# Side-chain replacements in a nanobody against a bacterial DUF427 protein

The target is a bacterial DUF427 domain-containing protein: MKPSTGNPAPGYRKHPGHRIEAKPAKERVRVTFNGEVIADSREAIKLEESGHPAVYYLPRKDVKMDRLIRSSHRTHCPFKGDAAYFSLMNGPDNAVWTYEQPYDEMSVIKDRLAFYPGKVDSIFAARE

The starting nanobody, numbered sequentially rather than by an antibody scheme: QVQLQESGGGLVQPGGSLRLSCAASGFTIDDYDMSWVRQAPGEGREWVSYIIKNKRIMYYADSVKGRFTIARDNVKNTLYLLMDSLKSDDTAVYYCARVIWDPAIFIPPNEIDVWGQGTQVTVSS

The predicted pose of the binder on its target:
Amino acid sequence: MKPSTGNPAPGYRKHPGHRIEAKPAKERVRVTFNGEVIADSREAIKLEESGHPAVYYLPRKDVKMDRLIRSSHRTHCPFKGDAAYFSLMNGPDNAVWTYEQPYDEMSVIKDRLAFYPGKVDSIFAARE
Amino acid sequence: QVQLQESGGGLVQPGGSLRLSCAASGFTIDDYDMSWVRQAPGEGREWVSYIIKNKRIMYYADSVKGRFTIARDNVKNTLYLLMDSLKSDDTAVYYCARVIWDPAIFIPPNEIDVWGQGTQVTVSS
């Protein structure tokens, strides 16, 4: 049935005009917490969605994973899939999310990490 | 009762400046992401600026970057939009919004938690 067609996002049935653009970021992205750079990437995916601020999804190799604690918290997006979460060590709960089994349309952000701006010191994105 | 009341709109010449205010009641604005959104005649809503709860982190749409400044006054519980170098394309009704935005889930673009009534900004010679 679906093996050859994958796992399409169901959200487009109710919202066929919803647009998500996810492309390699041109910016270097750095995330700081407690004065420490905990992520530094030149390979982020910049996700733009319907007039909201961009969200950067970073590959795990560019993140200090030993600063993260896997959480049991889960959420769902009908365009992206089920999100899994990490908490910051010595910091806020559920500060980082990831889609480990995203819908087909979001395969480009699979396993990448994104950070809530309000739960870190800064997310700085700038072209070099 | 949760309310947002915008003020400060008006008629201004191109190149002019305005300061919009948004007084919040029934909640503390620093506890929420807050936004300015505008709607020109015959157009859909366009986000203008965001300010992140509990942080001095601001975002701007490309169309207003370098000209507009969002600011939050926690003592007065008031959000501001300082608009400089106004252009005719800035003509719109401007709304202050308390935004439930979680980038990990979907919130439809027109389901902002709390809206103000809007204030008209008209830029014409």

All structures and outcomes here are computed predictions, not measurements.

## Y to I at position 50

Per the model, Y to I at position 50 probably impairs recognition of the target. In the starting design, which remains the incumbent, this CDR2 tyrosine hydrogen-bonds to target H52 and rests against target P53. Isoleucine has neither ring nor hydroxyl, and the variant cannot be placed reliably.

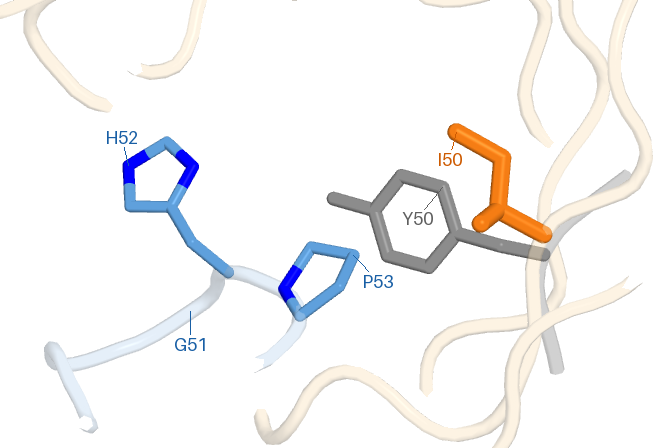
Y to I at position 50, with the old side chain gray, the new one orange, and target G51, H52 and P53 blue. Dashes in these pictures mark polar contacts in a single prediction; some don't hold up in repeat predictions, and the text doesn't count them.

## A to Y at position 104

A to Y at position 104 is a large predicted setback. This CDR3 alanine lies against target W97, while its backbone hydrogen-bonds to target Y99. The variant has no dependable pose, possibly because tyrosine is too bulky for so close an approach.

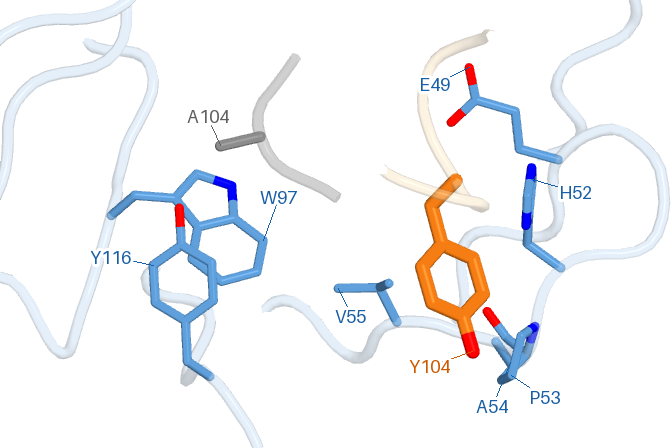
A to Y at position 104, overlaid on the incumbent's pose, with target residues including V55, W97 and Y116.

## D to M at position 102

With D to M at position 102, the nanobody is expected to be a looser partner. The CDR3 aspartate packs against target Y116 and hydrogen-bonds to it. Methionine is a poor hydrogen-bond acceptor, which may explain the loss, although its placement is uncertain.

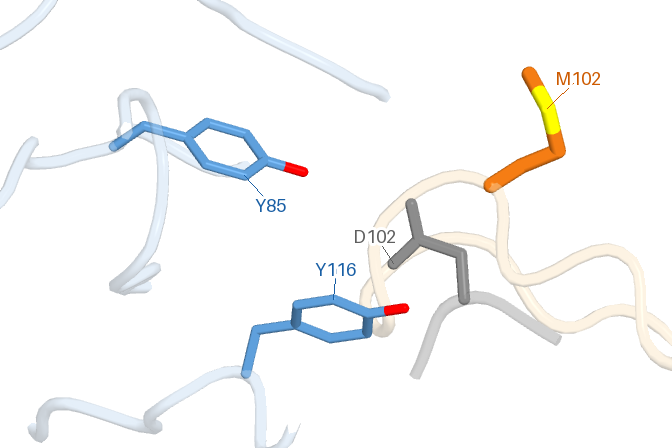
D to M at position 102, with target Y85 and Y116.

## P to M at position 103

The modelled effect of P to M at position 103 is reduced engagement. The CDR3 proline nestles against target W97 and Y116, and aromatic residues often pair well with its compact ring. Flexible methionine may lose that fit; no convincing pose emerges.

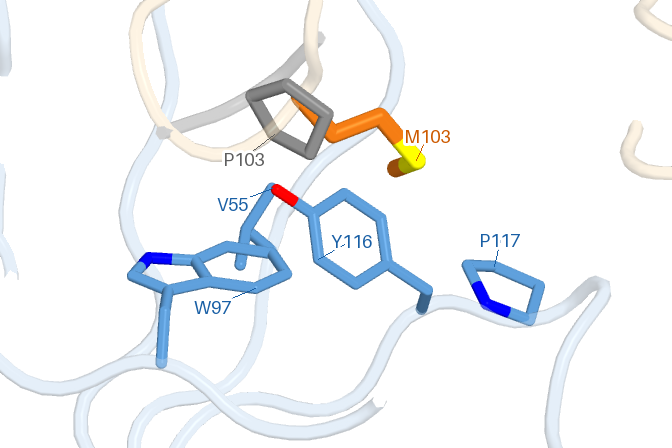
P to M at position 103, with target V55, W97, Y116 and P117.

## D to V at position 102

When D to V at position 102 is introduced, predicted binding is greatly weakened. Valine cannot keep the aspartate's hydrogen bond to target Y116, and its branching near the backbone may strain the loop more than methionine does. No trustworthy pose is available to confirm this.

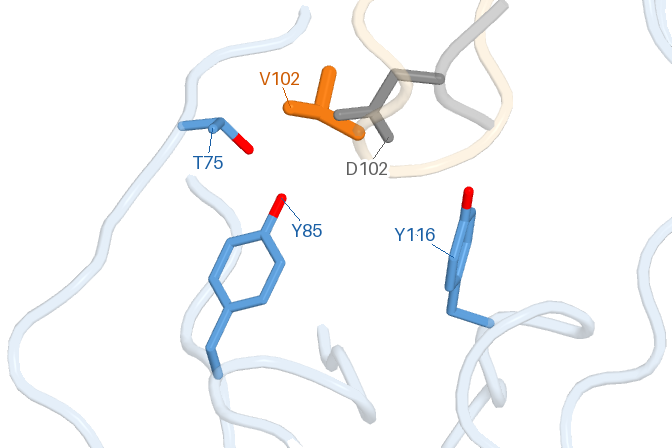
D to V at position 102, with target T75, Y85 and Y116.

## Y to P at position 50

According to the model, Y to P at position 50 probably impairs recognition. Proline removes the side chain that meets target H52 and P53, and may also disturb the nanobody's local backbone. How this variant would sit is unresolved.

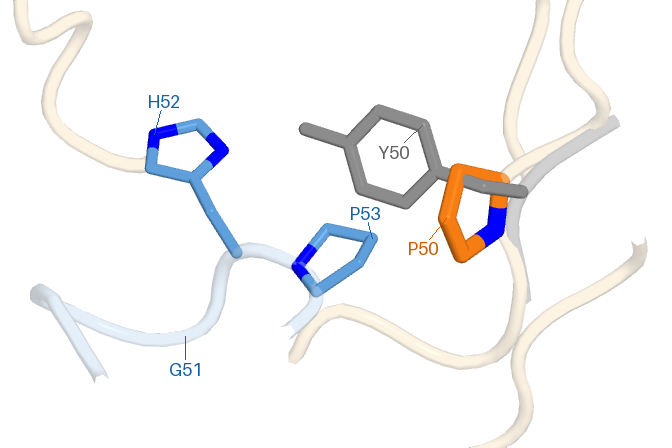
Y to P at position 50, overlaid on the incumbent's pose, with target G51, H52 and P53.

## P to Y at position 103

P to Y at position 103 amounts to a computed setback. Tyrosine could in principle stack with the proline's partners, target W97 and Y116, yet no reliable arrangement appears. Together with the methionine result, this suggests that the site favors compactness and rigidity over extra surface.

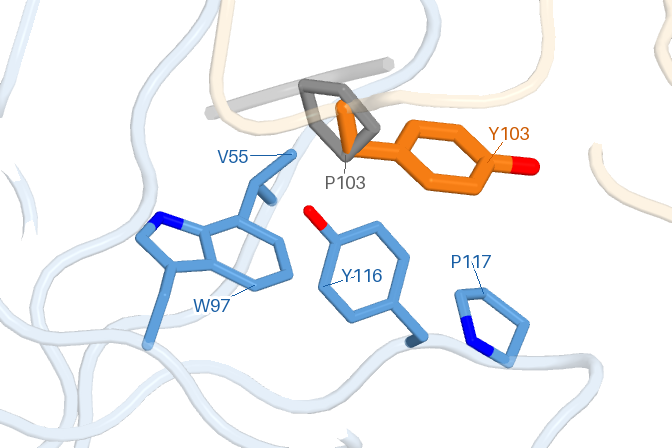
P to Y at position 103, with target V55, W97, Y116 and P117.

## W to V at position 101

Engineering in W to V at position 101 is predicted to make a looser partner. The CDR3 tryptophan spreads across target H52 and P53. Valine is hydrophobic too, but probably too small to cover that patch, and the variant's pose is uncertain.

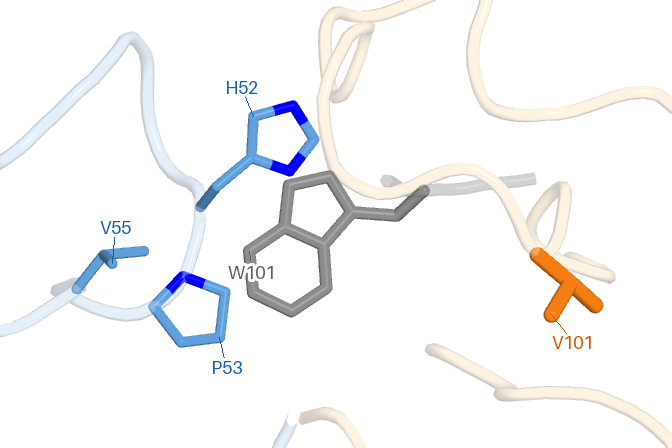
W to V at position 101, overlaid on the incumbent's pose, with target H52, P53 and V55.

## K to H at position 55

With K to H at position 55, modelled engagement is comparable to the incumbent's. Both side chains touch target G118 from CDR2, and histidine adds a hydrogen bond to its backbone. That bond may merely replace one to water. The starting design stays the incumbent.

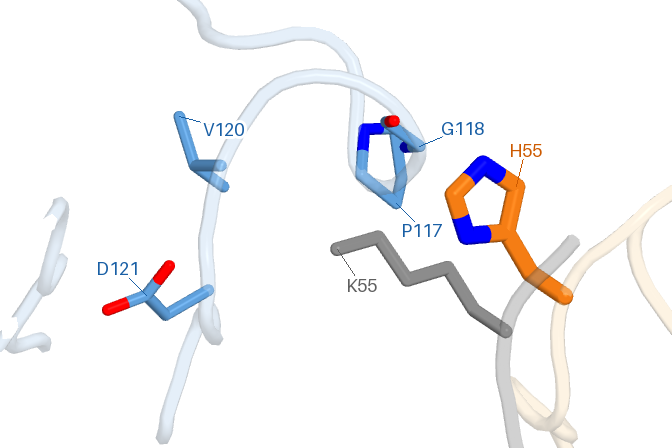
K to H at position 55, with target P117, G118, V120 and D121.

## D to N at position 30

When D to N at position 30 enters the incumbent, predicted binding improves. This CDR1 position has no lasting contact with the target before or after. The replacement removes a negative charge while preserving size, but the contacts do not explain the gain. The variant becomes the incumbent.

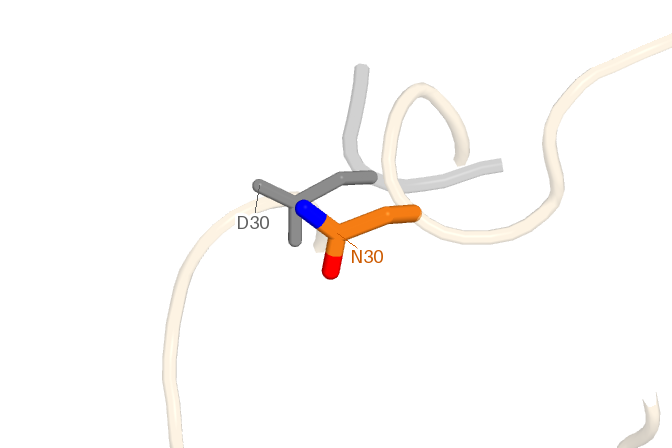
D to N at position 30, with no target residue near enough to draw.

## I to T at position 100

Per the model, I to T at position 100 probably impairs recognition. Neither residue consistently touches the target, so any explanation is indirect. Isoleucine may support the adjoining CDR3 residues better than the smaller, more polar threonine does.

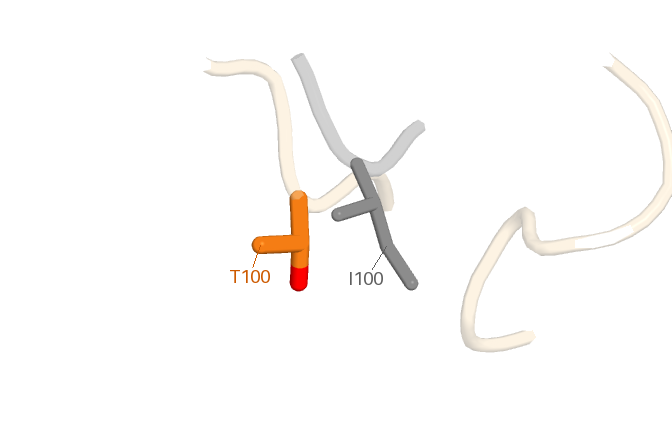
I to T at position 100, with no target residue in range.

## I to F at position 105

The prediction for I to F at position 105 is a severe setback. The CDR3 isoleucine leans on target T75, whereas the phenylalanine variant finds no well-defined pose. A large, rigid ring may not fit beside that threonine.

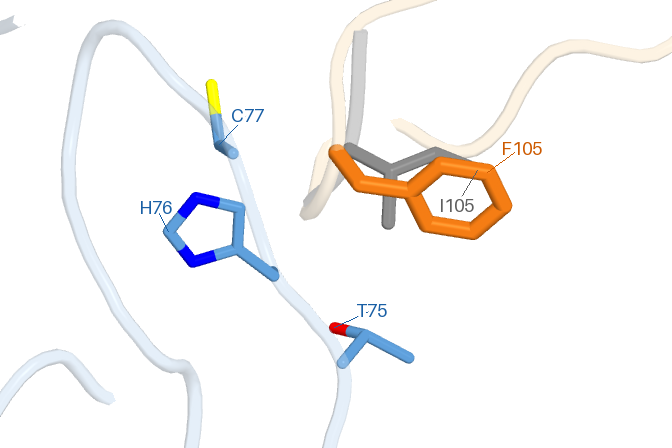
I to F at position 105, with target T75, H76 and C77.

## D to Y at position 113

Given D to Y at position 113, the nanobody is expected to be a tighter partner. The CDR3 aspartate makes no persistent contact, but the longer tyrosine hydrogen-bonds to target H52.

Other contacts shift too. Binder W101 gains packing against target E49, binder I112 meets target H52, and the backbone of binder P103 hydrogen-bonds to target K80. Framework residue W47 of the binder leaves target H52 and P53, and binder D62 no longer sits near the like-charged target E48. The benefit may reflect both the tyrosine's bond and this rearrangement. The new incumbent carries N30 and Y113.

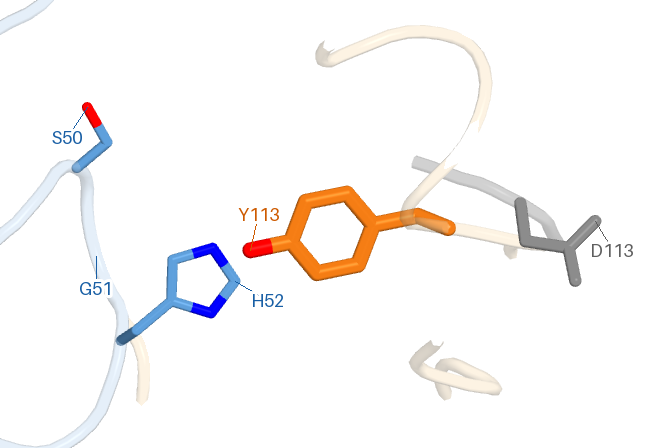
D to Y at position 113, with the previous binder overlaid on the new pose beside target S50, G51 and H52.

## N to D at position 110

The computed effect of N to D at position 110 is engagement similar to the incumbent's. Neither side chain at this CDR3 position holds a target contact, which may be why the added charge is tolerated. The replacement is not kept.

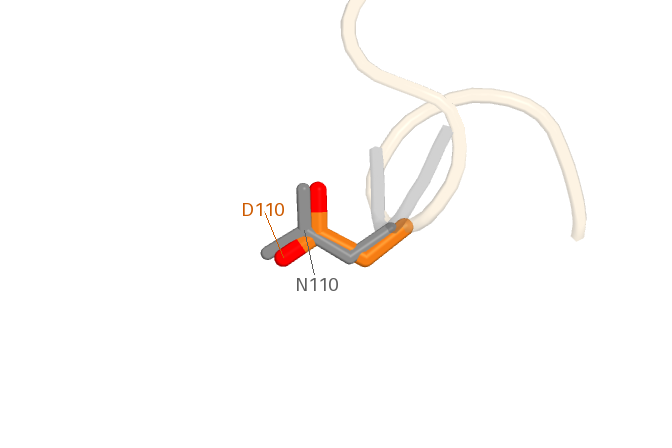
N to D at position 110, with no target residue close enough to show.

## R to N at position 56

Introducing R to N at position 56 leaves predicted binding essentially unchanged. Its CDR2 neighbors K55 and I57 touch the target, but neither arginine nor asparagine does so steadily here. The positive charge appears dispensable, though the incumbent retains it.

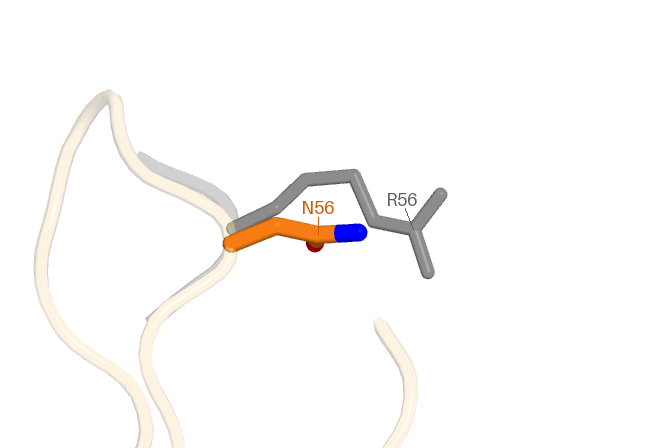
R to N at position 56, with no target residue in range.

## W to R at position 101

Per the model, W to R at position 101 probably impairs recognition severely. In the incumbent, tryptophan covers target E49 and H52. Arginine keeps only the H52 contact and forms no salt bridge with E49, despite their opposite charges.

The backbone bond from binder P103 to target K80 also disappears, as does the packing of binder I112 on target H52. As with valine, the likely lesson is that the broad indole ring helps seat the loop.

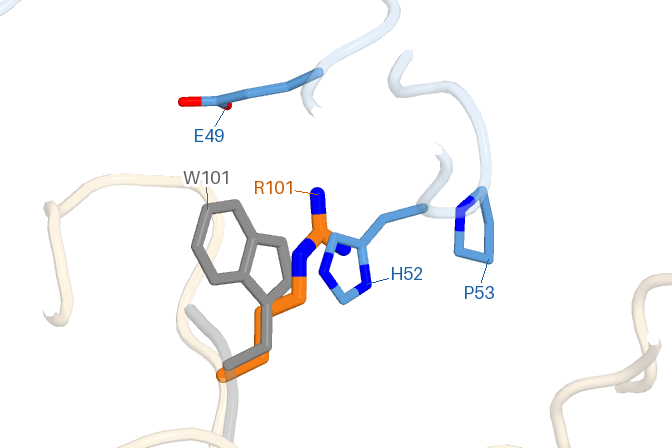
W to R at position 101, with target E49, H52 and P53.

## I to D at position 105

I to D at position 105 is a predicted improvement. Aspartate still lies against target T75, and the backbone of binder A104 now hydrogen-bonds to that threonine. Binder P109 gains contact with target H15, while binder F106 loses target H18 and binder I112 loses target H52.

Set beside the phenylalanine result, this suggests that a small polar side chain lets the loop settle better than a larger hydrophobic one. D105 joins N30 and Y113 in the incumbent.

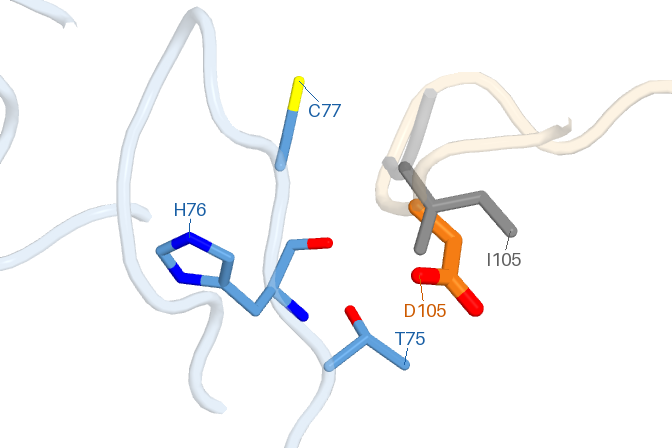
I to D at position 105, with target T75, H76 and C77.

## Y to I at position 50, revisited

If Y to I at position 50 is built into this incumbent, the model expects a much looser partner. Here tyrosine only packs against target P53, as isoleucine also does, so the earlier hydrogen bond to target H52 cannot explain the difference.

Elsewhere, binder W101 loses target E49, and binder P103 loses its packing on target V55 and its backbone bond to target K80. In exchange, binder Y59 meets target P117, binder D62 forms a salt bridge with target K46, and binder W101 hydrogen-bonds to target H52. These gains do not compensate, suggesting that the tyrosine ring helps set how CDR3 meets the target. The incumbent stands.

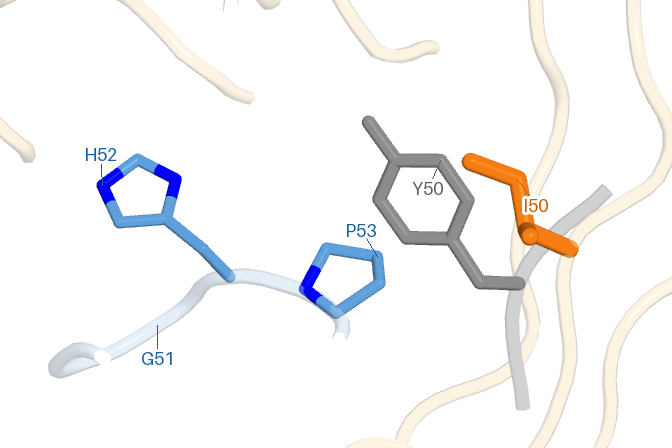
Y to I at position 50, with target G51, H52 and P53.

## The resulting design

The best design combines D to N at position 30, I to D at position 105 and D to Y at position 113. Its predicted binding is far better than the starting design's, and its interface is modelled with confidence.

Its sequence: QVQLQESGGGLVQPGGSLRLSCAASGFTINDYDMSWVRQAPGEGREWVSYIIKNKRIMYYADSVKGRFTIARDNVKNTLYLLMDSLKSDDTAVYYCARVIWDPADFIPPNEIYVWGQGTQVTVSS

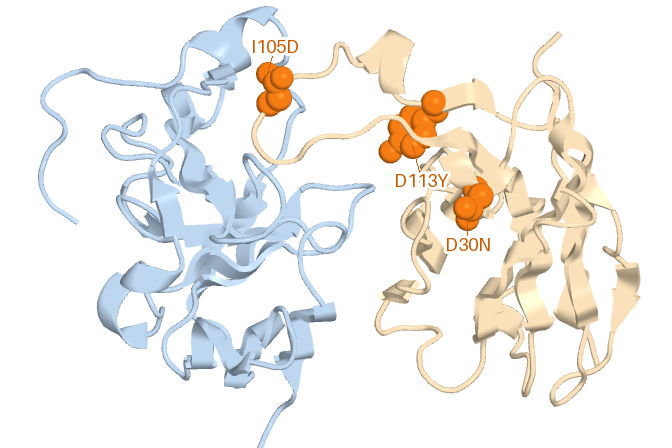
The final complex, with the target pale blue, the binder pale orange and the side chains that differ from the start as orange spheres.

## What this target wants from a binder

The predictions favor an interface carried by CDR3. At its center are a broad aromatic W101 against target E49 and H52, a hydrogen-bonding D102 at target Y116, and compact P103 and A104 against target W97, with backbone bonds to target K80, T75 and Y99. Small, polar D105 suits target T75, and binder Y113 has the reach to hydrogen-bond to target H52. Binder F106 covers target H15, P78 and F79, although no alternative is tested there.

Outside that loop, the predictions favor the binder's aromatic Y50 against target P53. They also prefer binder N30 and I100, for reasons the contacts do not reveal. Binder positions 55, 56 and 110 each tolerate the replacement tried.

The changes to avoid, by these predictions, are bulkier side chains at binder positions 103 to 105, hydrophobic ones at 102, and loss of the aromatic rings at 50 and 101.